The target is the small ribosomal subunit protein eS24 from Methanomicrobiales, possibly a single domain of it. The binding site spans one face of a helix, the neighbouring loops and the strand at the N-terminus. The binder is a nanobody of 123 residues.

Target sequence: MEFQITRDYRNELLNRREVHFTLAYDGATPSRAQILGKISALLNASESLVVLDSMKKQFGTMELRGVARIYDDEESLKMTERDYLIKRSAPKAAEAE

Starting binder sequence: EVQLLESGGGEVQPGGSLRLSCAASGFTISSAVMSWYRQAPGKQREWVSTINRDGSTFYAESVKGRFTISRDNAKNTLYLQMSSLRAEDTAVYYCAKENSGYDGSNTPVRTYWGQGTLVTVKP

Predicted complex (target, then binder):
């Protein structure tokens, strides 16, 4: 499982970092939990502040493309993200609301 | 030249413990994002744990609370302390120097792999 960051930029209006990546893999597509864990580790970010979105398998290749959004704090995350994405990425924090 | 040499694998009973070591050469371990991966027979290689440059640690859900990643910067060595081992932990374990995308230079950075060390958890 090999990540390549293709775009990495900070959105100051939303208090978040936006990271576009490709993921090369062997065999079966890695689970969302594996992807979240590893991208959080590579970016040195708390998993509770990271939202994965736009993950698409590339036709005819063993690659995924995706977006990781890394928020400065849980309040910024909650103000911006849809509830179902919050639950998929940080279910304990989302459930408090 | 970057080299990674794993050791410490072996046979262990369920519930047992092992400590894996990865001796690094050709770079300073504290300047890199270091990881452990594993590959069970017939399965794909999966991410296990990462220690970032600042010492922050990350774990796959399947090993949280049982495995601890650490490093000794003076010995340039990465460790994985495994406890409460289960049959599903049986795999070849690999040390990796990650391509994090944050090396501060324009030089391409590739992931480097060790040769692996076998851990077998017997019933």
């Amino acid at each position: 499982m090999e990540f390549q960051i293709t775009r990495d930029y900070r959105n100051e209006l939303l208090n978040r970092r936006e990271v576009h990546f490709t993921l090369a893999y062997d065999g079966a597509t890695p689970s969302r939990a594996q992807i979240l864990g590893k991208i959080s580790a590579l970016l040195n970010a708390s998993e509770s502040l990271v939202v994965l979105d736009s993950m698409k398998k590339q036709f005819g290749t063993m690659e995924l493309r995706g977006v990781a959004r890394i928020y400065d704090d849980e309040e910024s995350l909650k103000m911006t993200e849809r509830d179902y994405l919050i639950k998929r990425s940080a279910p304990k924090a989302a459930e408090a609301e | 030249e970057v080299q990674l040499l794993e050791s410490g694998g072996g046979e262990v009973q369920p519930g047992g413990s092992l400590r894996l070591s990865c001796a690094a050469s050709g770079f300073t371990i504290s300047s890199a994002v270091m990881s452990w991966y594993r590959q069970a027979p017939g399965k794909q290689r999966e991410w296990v744990s990462t220690i970032n440059r600042d010492g922050s640690t990350f774990y796959a859900e399947s090993v949280k609370g049982r495995f601890t990643i650490s490093r000794d910067n003076a010995k340039n060595t990465l460790y994985l302390q495994m406890s409460s081992l289960r049959a599903e932990d049986t795999a070849v374990y690999y040390c990796a120097k990650e391509n994090s995308g944050y090396d501060g230079s324009n030089t391409p950075v590739r992931t480097y792999w060790g040769q692996g060390t076998l851990v077998t958890v017997k019933p």

All structures and outcomes here are computed, not measured by experiment. Residues are numbered sequentially along each chain, not by an antibody scheme.

In the starting design, framework residues Tyr37 and Trp47 rest against the target helix around Lys38. CDR2 covers target Ser40, Ala41 and Asn44, while CDR3 reaches both helix and strand. Each trial mutates the working design, the best binder up to that point, and its mutations are kept only if they improve on it.

Trial 1 changes tyrosine 102 to glutamine and threonine 111 to histidine, both in CDR3. The tyrosine lies against target Asp8, and the threonine hydrogen-bonds to target Glu2. With these mutations in place, the binder is predicted to fall far short of the working design. No reliable pose emerges, so contacts cannot show which mutation is responsible.

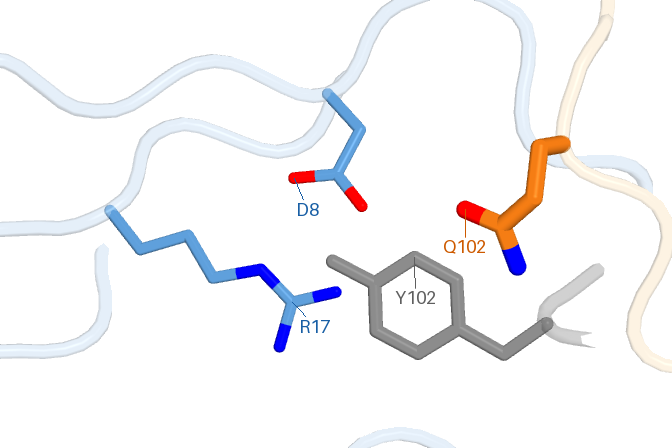
Tyrosine 102 to glutamine is overlaid on the earlier pose, with the old side chain gray, the new one orange and target Asp8 and Arg17 blue. Dashes in these pictures mark polar contacts in a single prediction; the text goes by what most predictions agree on, which may be fewer bonds.

Trial 2 changes serine 100 to isoleucine and valine 109 to alanine in CDR3. The serine only grazes target Ile5 and Leu42, and the valine has no steady partner. The binder bearing this pair is predicted to stick better and becomes the working design. Ile100 packs against target Ile5 and Leu42, and Ala109 brushes the strand. The backbone of binder Gly101 now pairs with those of target Phe3 and Ile5, and that of binder Tyr102 bonds to target Gln4. A hydrophobic anchor between helix and strand may align the loop, though the smaller alanine could also contribute.

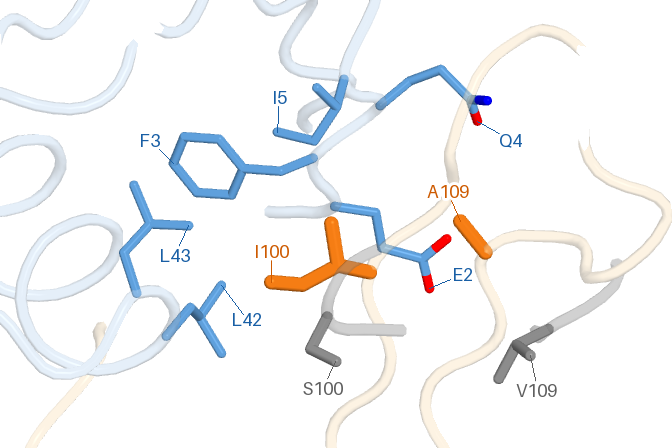
Serine 100 to isoleucine and valine 109 to alanine are shown with target Glu2 to Ile5 and Leu42.

Trial 3 changes phenylalanine 58 to tryptophan in CDR2 and glycine 101 to arginine in CDR3. The phenylalanine covers target Ser40, Ala41, Asn44 and Ala45, and the glycine pairs with the target strand. With both mutations, the binder's predicted grip is far worse, and it cannot be placed with confidence. Either larger side chain might crowd a close fit.

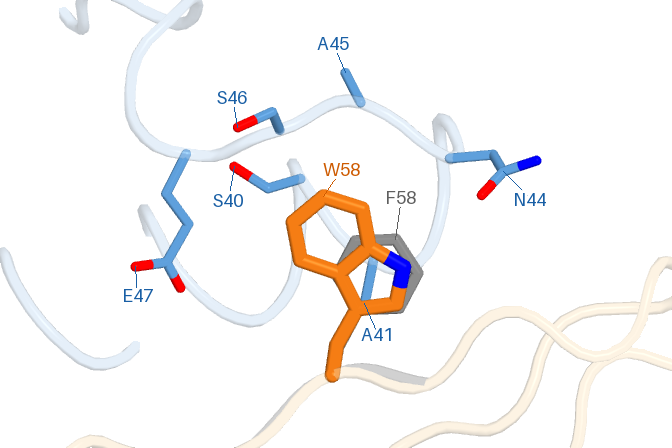
Phenylalanine 58 to tryptophan is overlaid on the earlier pose near target Ser40, Ala41 and Asn44.

Trial 4 changes asparagine 52 to valine in CDR2 and glycine 104 to aspartate in CDR3. The asparagine bonds to the backbone of target Ala41 and touches target Asn44, while the glycine makes no lasting contact. This variant is predicted to underperform the working design badly, and its pose is uncertain. Valine may fit poorly, or the loop may need glycine's flexibility.

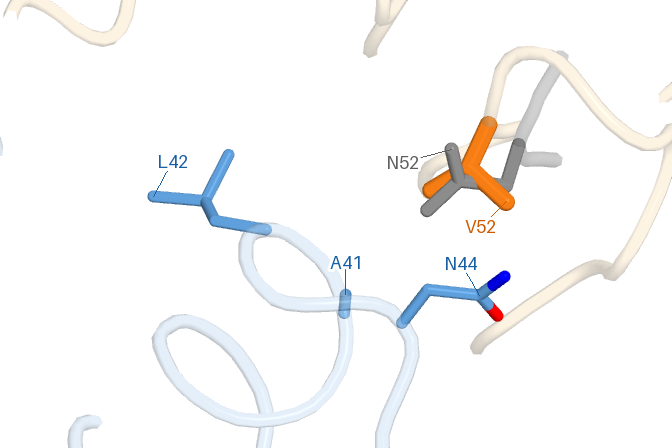
Asparagine 52 to valine is shown with target Ala41, Leu42 and Asn44.

Trial 5 changes phenylalanine 58 to serine, at the end of the target helix, and isoleucine 100 to valine, against target Ile5 and Leu42. The resulting binder is expected to stick far less well and has no dependable pose. Both mutations remove nonpolar surface, which probably loosens the packing.

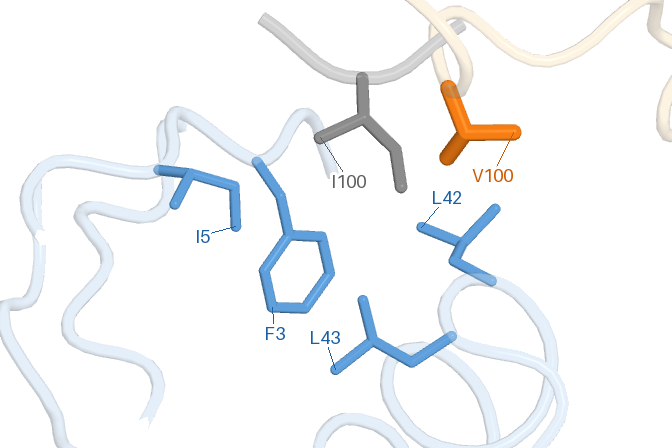
Isoleucine 100 to valine is overlaid on the earlier pose near target Phe3, Ile5 and Leu42.

Trial 6 changes phenylalanine 58 to glutamine, over the same helix patch, and glutamate 98 to isoleucine in CDR3. The glutamate forms a salt bridge with target Lys38 and touches target Leu42. The modelled grip is far weaker, with no settled pose. Losing the ring, the charge pairing or both could explain this.

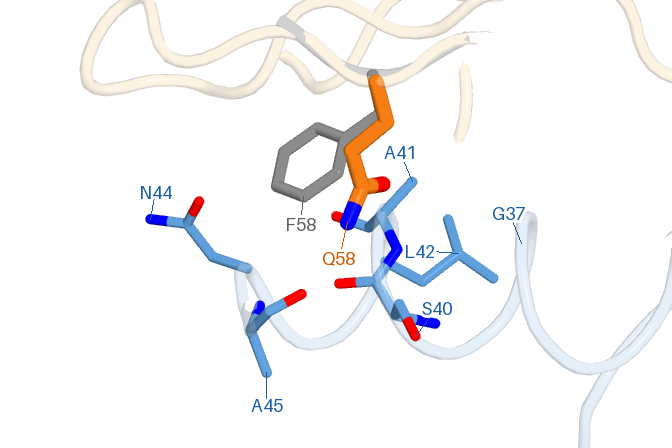
Phenylalanine 58 to glutamine is overlaid on the earlier pose near target Ser40, Ala41 and Asn44.

Trial 7 changes asparagine 52 to threonine and threonine 111 to alanine. The asparagine bonds to target Ala41, and binder Thr111 now only skims target Glu2. With these in place, the binder is predicted to underperform the working design. Thr52 still touches target Asn44 but lacks the hydrogen bond, while Ala111 remains marginal. The likely cost is a bond lost with nothing gained in return.

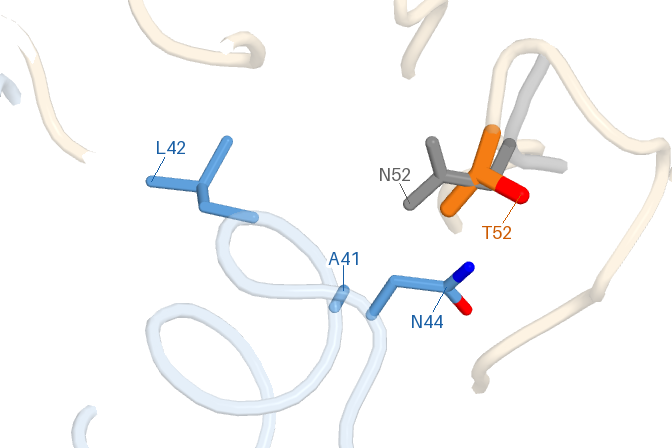
Asparagine 52 to threonine is shown with target Ala41, Leu42 and Asn44.

Trial 8 changes phenylalanine 58 to leucine, on the target helix, and aspartate 103 to threonine in CDR3. The aspartate pairs with target Ile5, backbone to backbone, and rests on target Thr6. The binder bearing them is predicted to stick far worse and lacks a trustworthy pose. Leucine may be a poor substitute for a flat ring, although the threonine could share the blame.

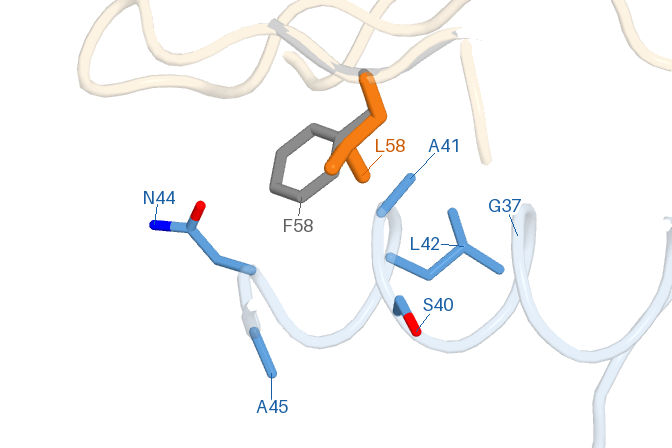
Phenylalanine 58 to leucine is overlaid on the earlier pose near target Ser40, Ala41 and Asn44.

Trial 9 changes valine 33 to phenylalanine in CDR1 and asparagine 52 to tyrosine. The valine just reaches target Leu42, and the asparagine contacts target Ala41 and Asn44. With this pair, the computed grip is far worse, and no clear pose results. Two large rings introduced so close together may overfill the space.

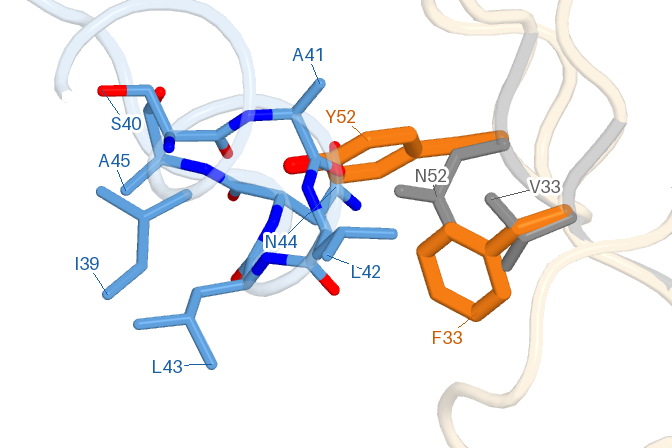
Valine 33 to phenylalanine and asparagine 52 to tyrosine are overlaid on the earlier pose near target Ile39 to Ala45.

Trial 10 changes valine 33 to isoleucine and threonine 111 to valine. The old residues lightly touch target Leu42 and Glu2, respectively. With these mutations, the binder is predicted to outperform the working design and replaces it. Both light touches become packing contacts, although binder Tyr102 loses its backbone bond to target Gln4. Modest gains in nonpolar surface seem to improve the fit, but neither mutation is tested alone.

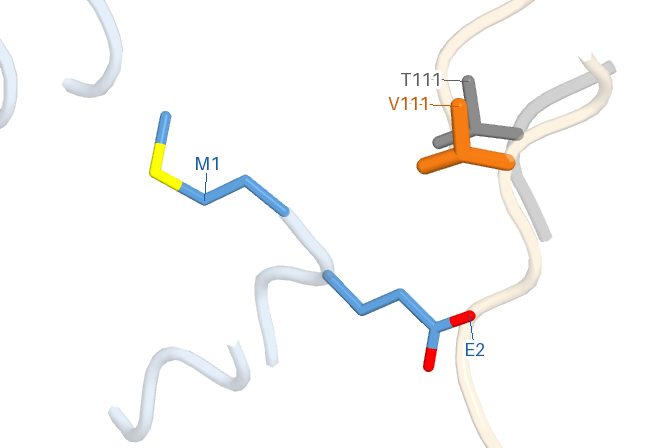
Threonine 111 to valine is shown with target Met1 and Glu2.

Trial 11 changes serine 56 to leucine in CDR2 and arginine 110 to lysine in CDR3. The serine grazes target Asn44, and the arginine target Glu2. This binder is expected to stick less well than the working design. Both new side chains remain peripheral, but binder Asn52 moves its hydrogen bond from target Ala41 to Asn44, and binder Asn52 and Phe58 stop packing against that asparagine. Leucine may be disturbing its CDR2 neighbours.

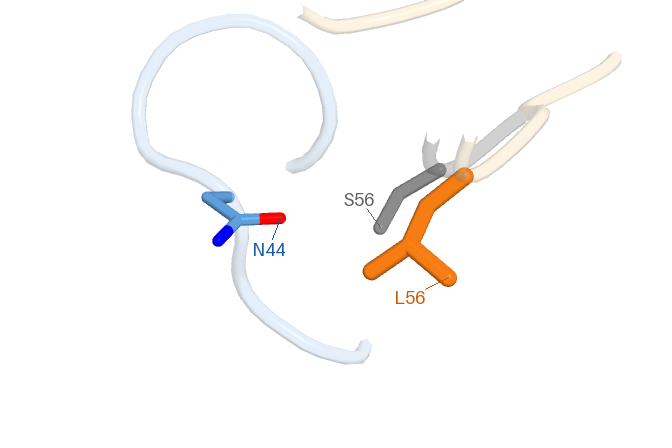
Serine 56 to leucine is shown with target Asn44.

Trial 12 changes phenylalanine 58 to aspartate and isoleucine 100 to valine. The ring covers target Ser40, Ala41 and Asn44, and the isoleucine now meets target Phe3 as well as Ile5 and Leu42. The predicted grip is far poorer, with no reliable pose. Burying a charge against the helix is probably costly, and the shorter valine may add to the loss.

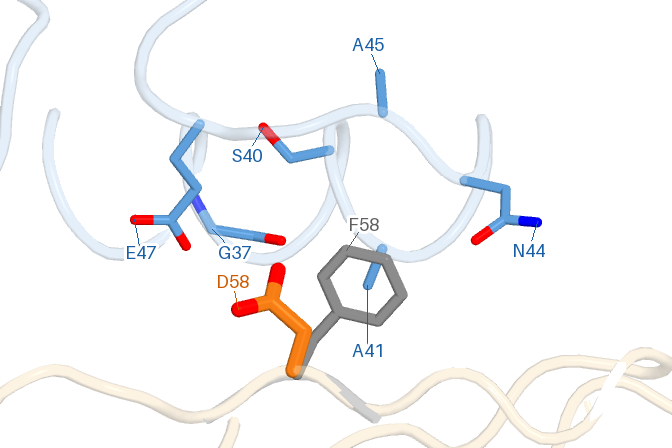
Phenylalanine 58 to aspartate is overlaid on the earlier pose near target Ser40, Ala41 and Asn44.

Trial 13 changes aspartate 103 to glutamate and threonine 107 to arginine in CDR3. The aspartate contacts target Ile5 and Thr6, and the threonine brushes target Gln4. With these in place, the binder roughly matches the working design in the predictions and is not kept. Glu103 preserves the aspartate's contacts, and Arg107 finds no steady partner, which probably explains the lack of change.

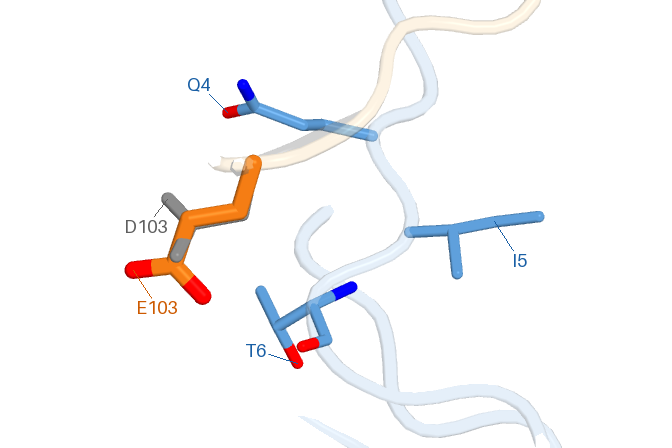
Aspartate 103 to glutamate is shown with target Gln4, Ile5 and Thr6.

Trial 14 changes asparagine 52 to phenylalanine and serine 56 to asparagine. Binder Asn52 bonds to target Ala41 and touches target Asn44, which the serine scarcely reaches. The binder bearing this pair is predicted to stick better and becomes the working design. Phe52 lies against target Asn44, and Asn56 hydrogen-bonds to it. In CDR3, Asp103 and the Thr107 backbone gain bonds to target Gln4, and Ala109 settles against target Glu2. Together, these gains apparently outweigh the lost bond to target Ala41.

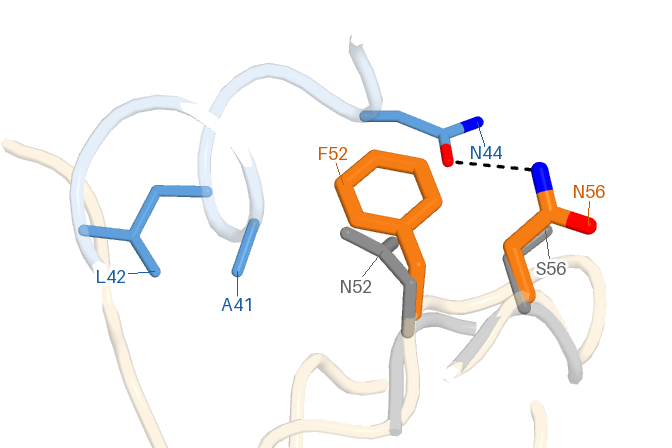
Asparagine 52 to phenylalanine and serine 56 to asparagine are shown with target Ala41, Leu42 and Asn44.

Trial 15 changes asparagine 56 to aspartate and aspartate 103 to serine. Binder Asn56 bonds to target Asn44, and binder Asp103 engages target Gln4, Ile5 and Thr6. With these mutations, the binder is predicted to grip worse. Both new residues keep those contacts, and Asp56 adds packing against target Asn44, so the contacts do not explain the decline.

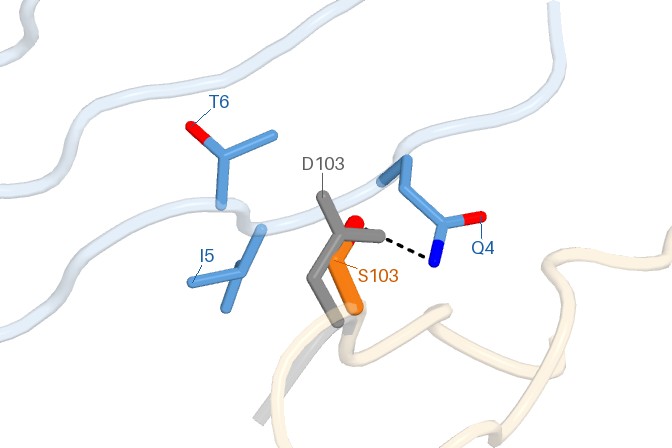
Aspartate 103 to serine is shown with target Gln4, Ile5 and Thr6.

Trial 16 changes isoleucine 100 to valine and proline 108 to leucine in CDR3. The isoleucine sits among target Phe3, Ile5 and Leu42, and the proline skims target Gln4. The variant is predicted to fall far below the working design and cannot be placed reliably. A smaller anchor or a less rigid loop may be responsible. Size at position 100 is unlikely to be the whole explanation, since the starting design docks with serine there.

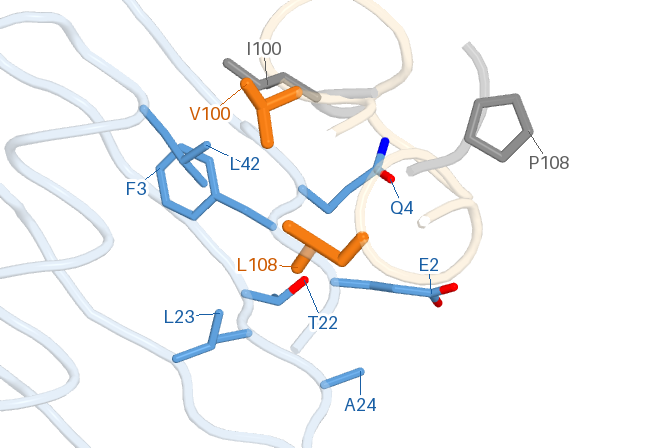
Isoleucine 100 to valine and proline 108 to leucine are overlaid on the earlier pose near target Phe3, Gln4 and Leu42.

Trial 17 changes phenylalanine 58 to tryptophan, on the target helix, and alanine 109 to glycine. The alanine packs along target Glu2, Phe3 and Gln4, and its backbone bonds to the last of these. The binder bearing both is expected to stick far worse and has no settled pose. Tryptophan has now fared badly with different partners, suggesting that it is too bulky, though glycine may also loosen CDR3.

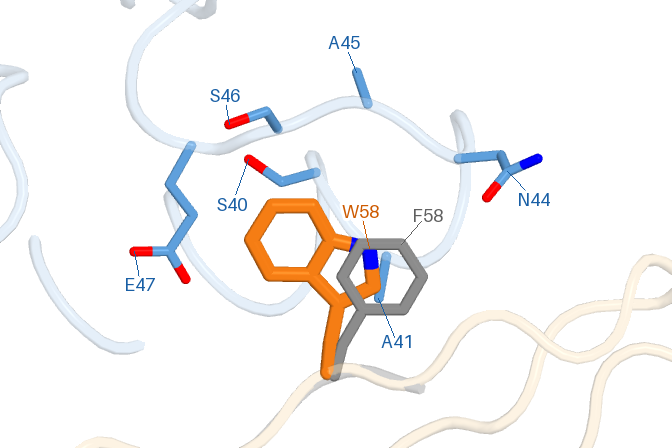
Phenylalanine 58 to tryptophan is overlaid on the earlier pose near target Ser40, Ala41 and Asn44.

Trial 18 changes aspartate 103 to glycine and arginine 110 to asparagine. The aspartate engages target Gln4 to Thr6, and the arginine grazes target Glu2. With this pair, the modelled grip is weaker. Gly103 keeps only the backbone pairing with target Ile5, and Asn110 has no steady contact. Binder Ala109 also loses its packing against target Glu2 and Phe3 and its bond to Gln4, suggesting that the loop sits less snugly.

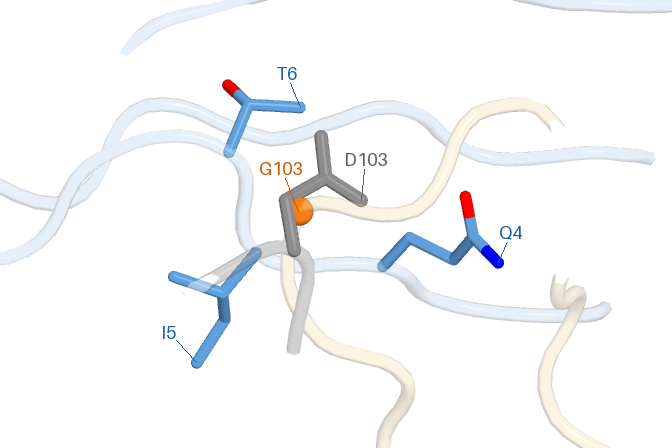
Aspartate 103 to glycine is shown with target Gln4, Ile5 and Thr6.

Trial 19 changes phenylalanine 58 to arginine and glutamate 98 to methionine. The ring covers target Ser40, Ala41 and Asn44, and the glutamate pairs with target Lys38. With these in place, the binder is predicted to underperform by a wide margin, and its pose is unresolved. Methionine cannot form the salt bridge, and arginine probably suits the uncharged patch poorly.

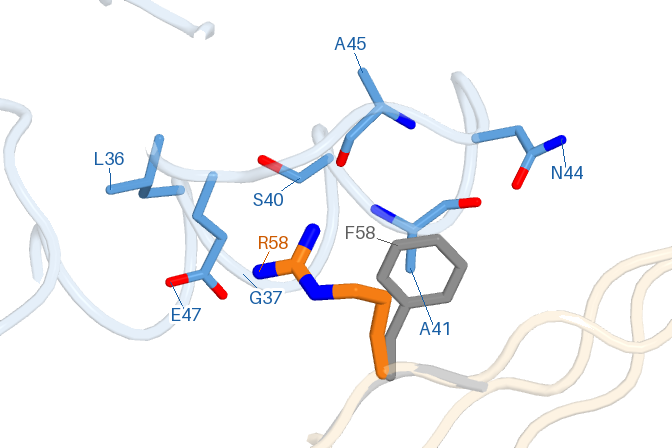
Phenylalanine 58 to arginine is overlaid on the earlier pose near target Ser40, Ala41 and Asn44.

The best design overall is that of trial 14, which is predicted to bind far better than the start. It differs from the start by Ile33, Phe52, Asn56, Ile100, Ala109 and Val111, and its interface is modelled with confidence.

Final binder sequence: EVQLLESGGGEVQPGGSLRLSCAASGFTISSAIMSWYRQAPGKQREWVSTIFRDGNTFYAESVKGRFTISRDNAKNTLYLQMSSLRAEDTAVYYCAKENIGYDGSNTPARVYWGQGTLVTVKP

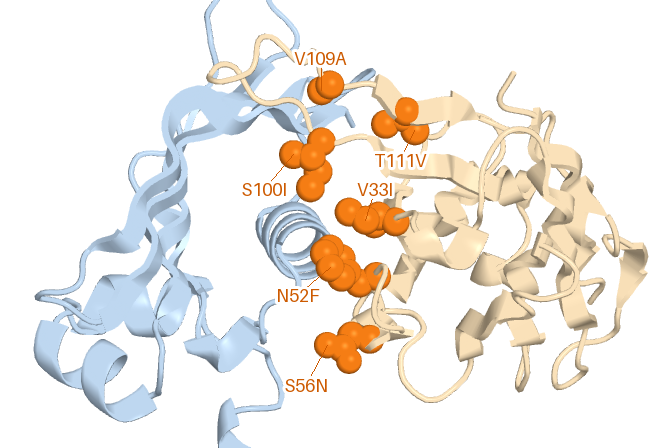
The final complex is shown with the target pale blue, the binder pale orange and the side chains that differ from the start as orange spheres.

Against this target, the predictions favor a binder that holds helix and strand together. On the helix, binder Tyr37, Trp47 and an acidic Glu98 surround target Lys38, and an aliphatic Ile33 meets target Leu42. Target Asn44 is best served by phenylalanines at binder positions 52 and 58 and hydrogen-bonding side chains at 54 and 56. Along the strand, the favored binder sets Ile100 against target Phe3, Ile5 and Leu42, pairs its backbone through Gly101 and an acidic residue at 103, and has small nonpolar side chains at 109 and 111.

The predictions disfavor variants that replace binder Phe58 or Glu98, shorten Ile100 to valine or remove the acid at 103. The same holds for valine or threonine at 52, leucine or aspartate at 56, and large rings at both 33 and 52. Because every mutation is tested with a partner, these preferences are inferences, best supported where the outcome recurs, as at positions 58 and 100.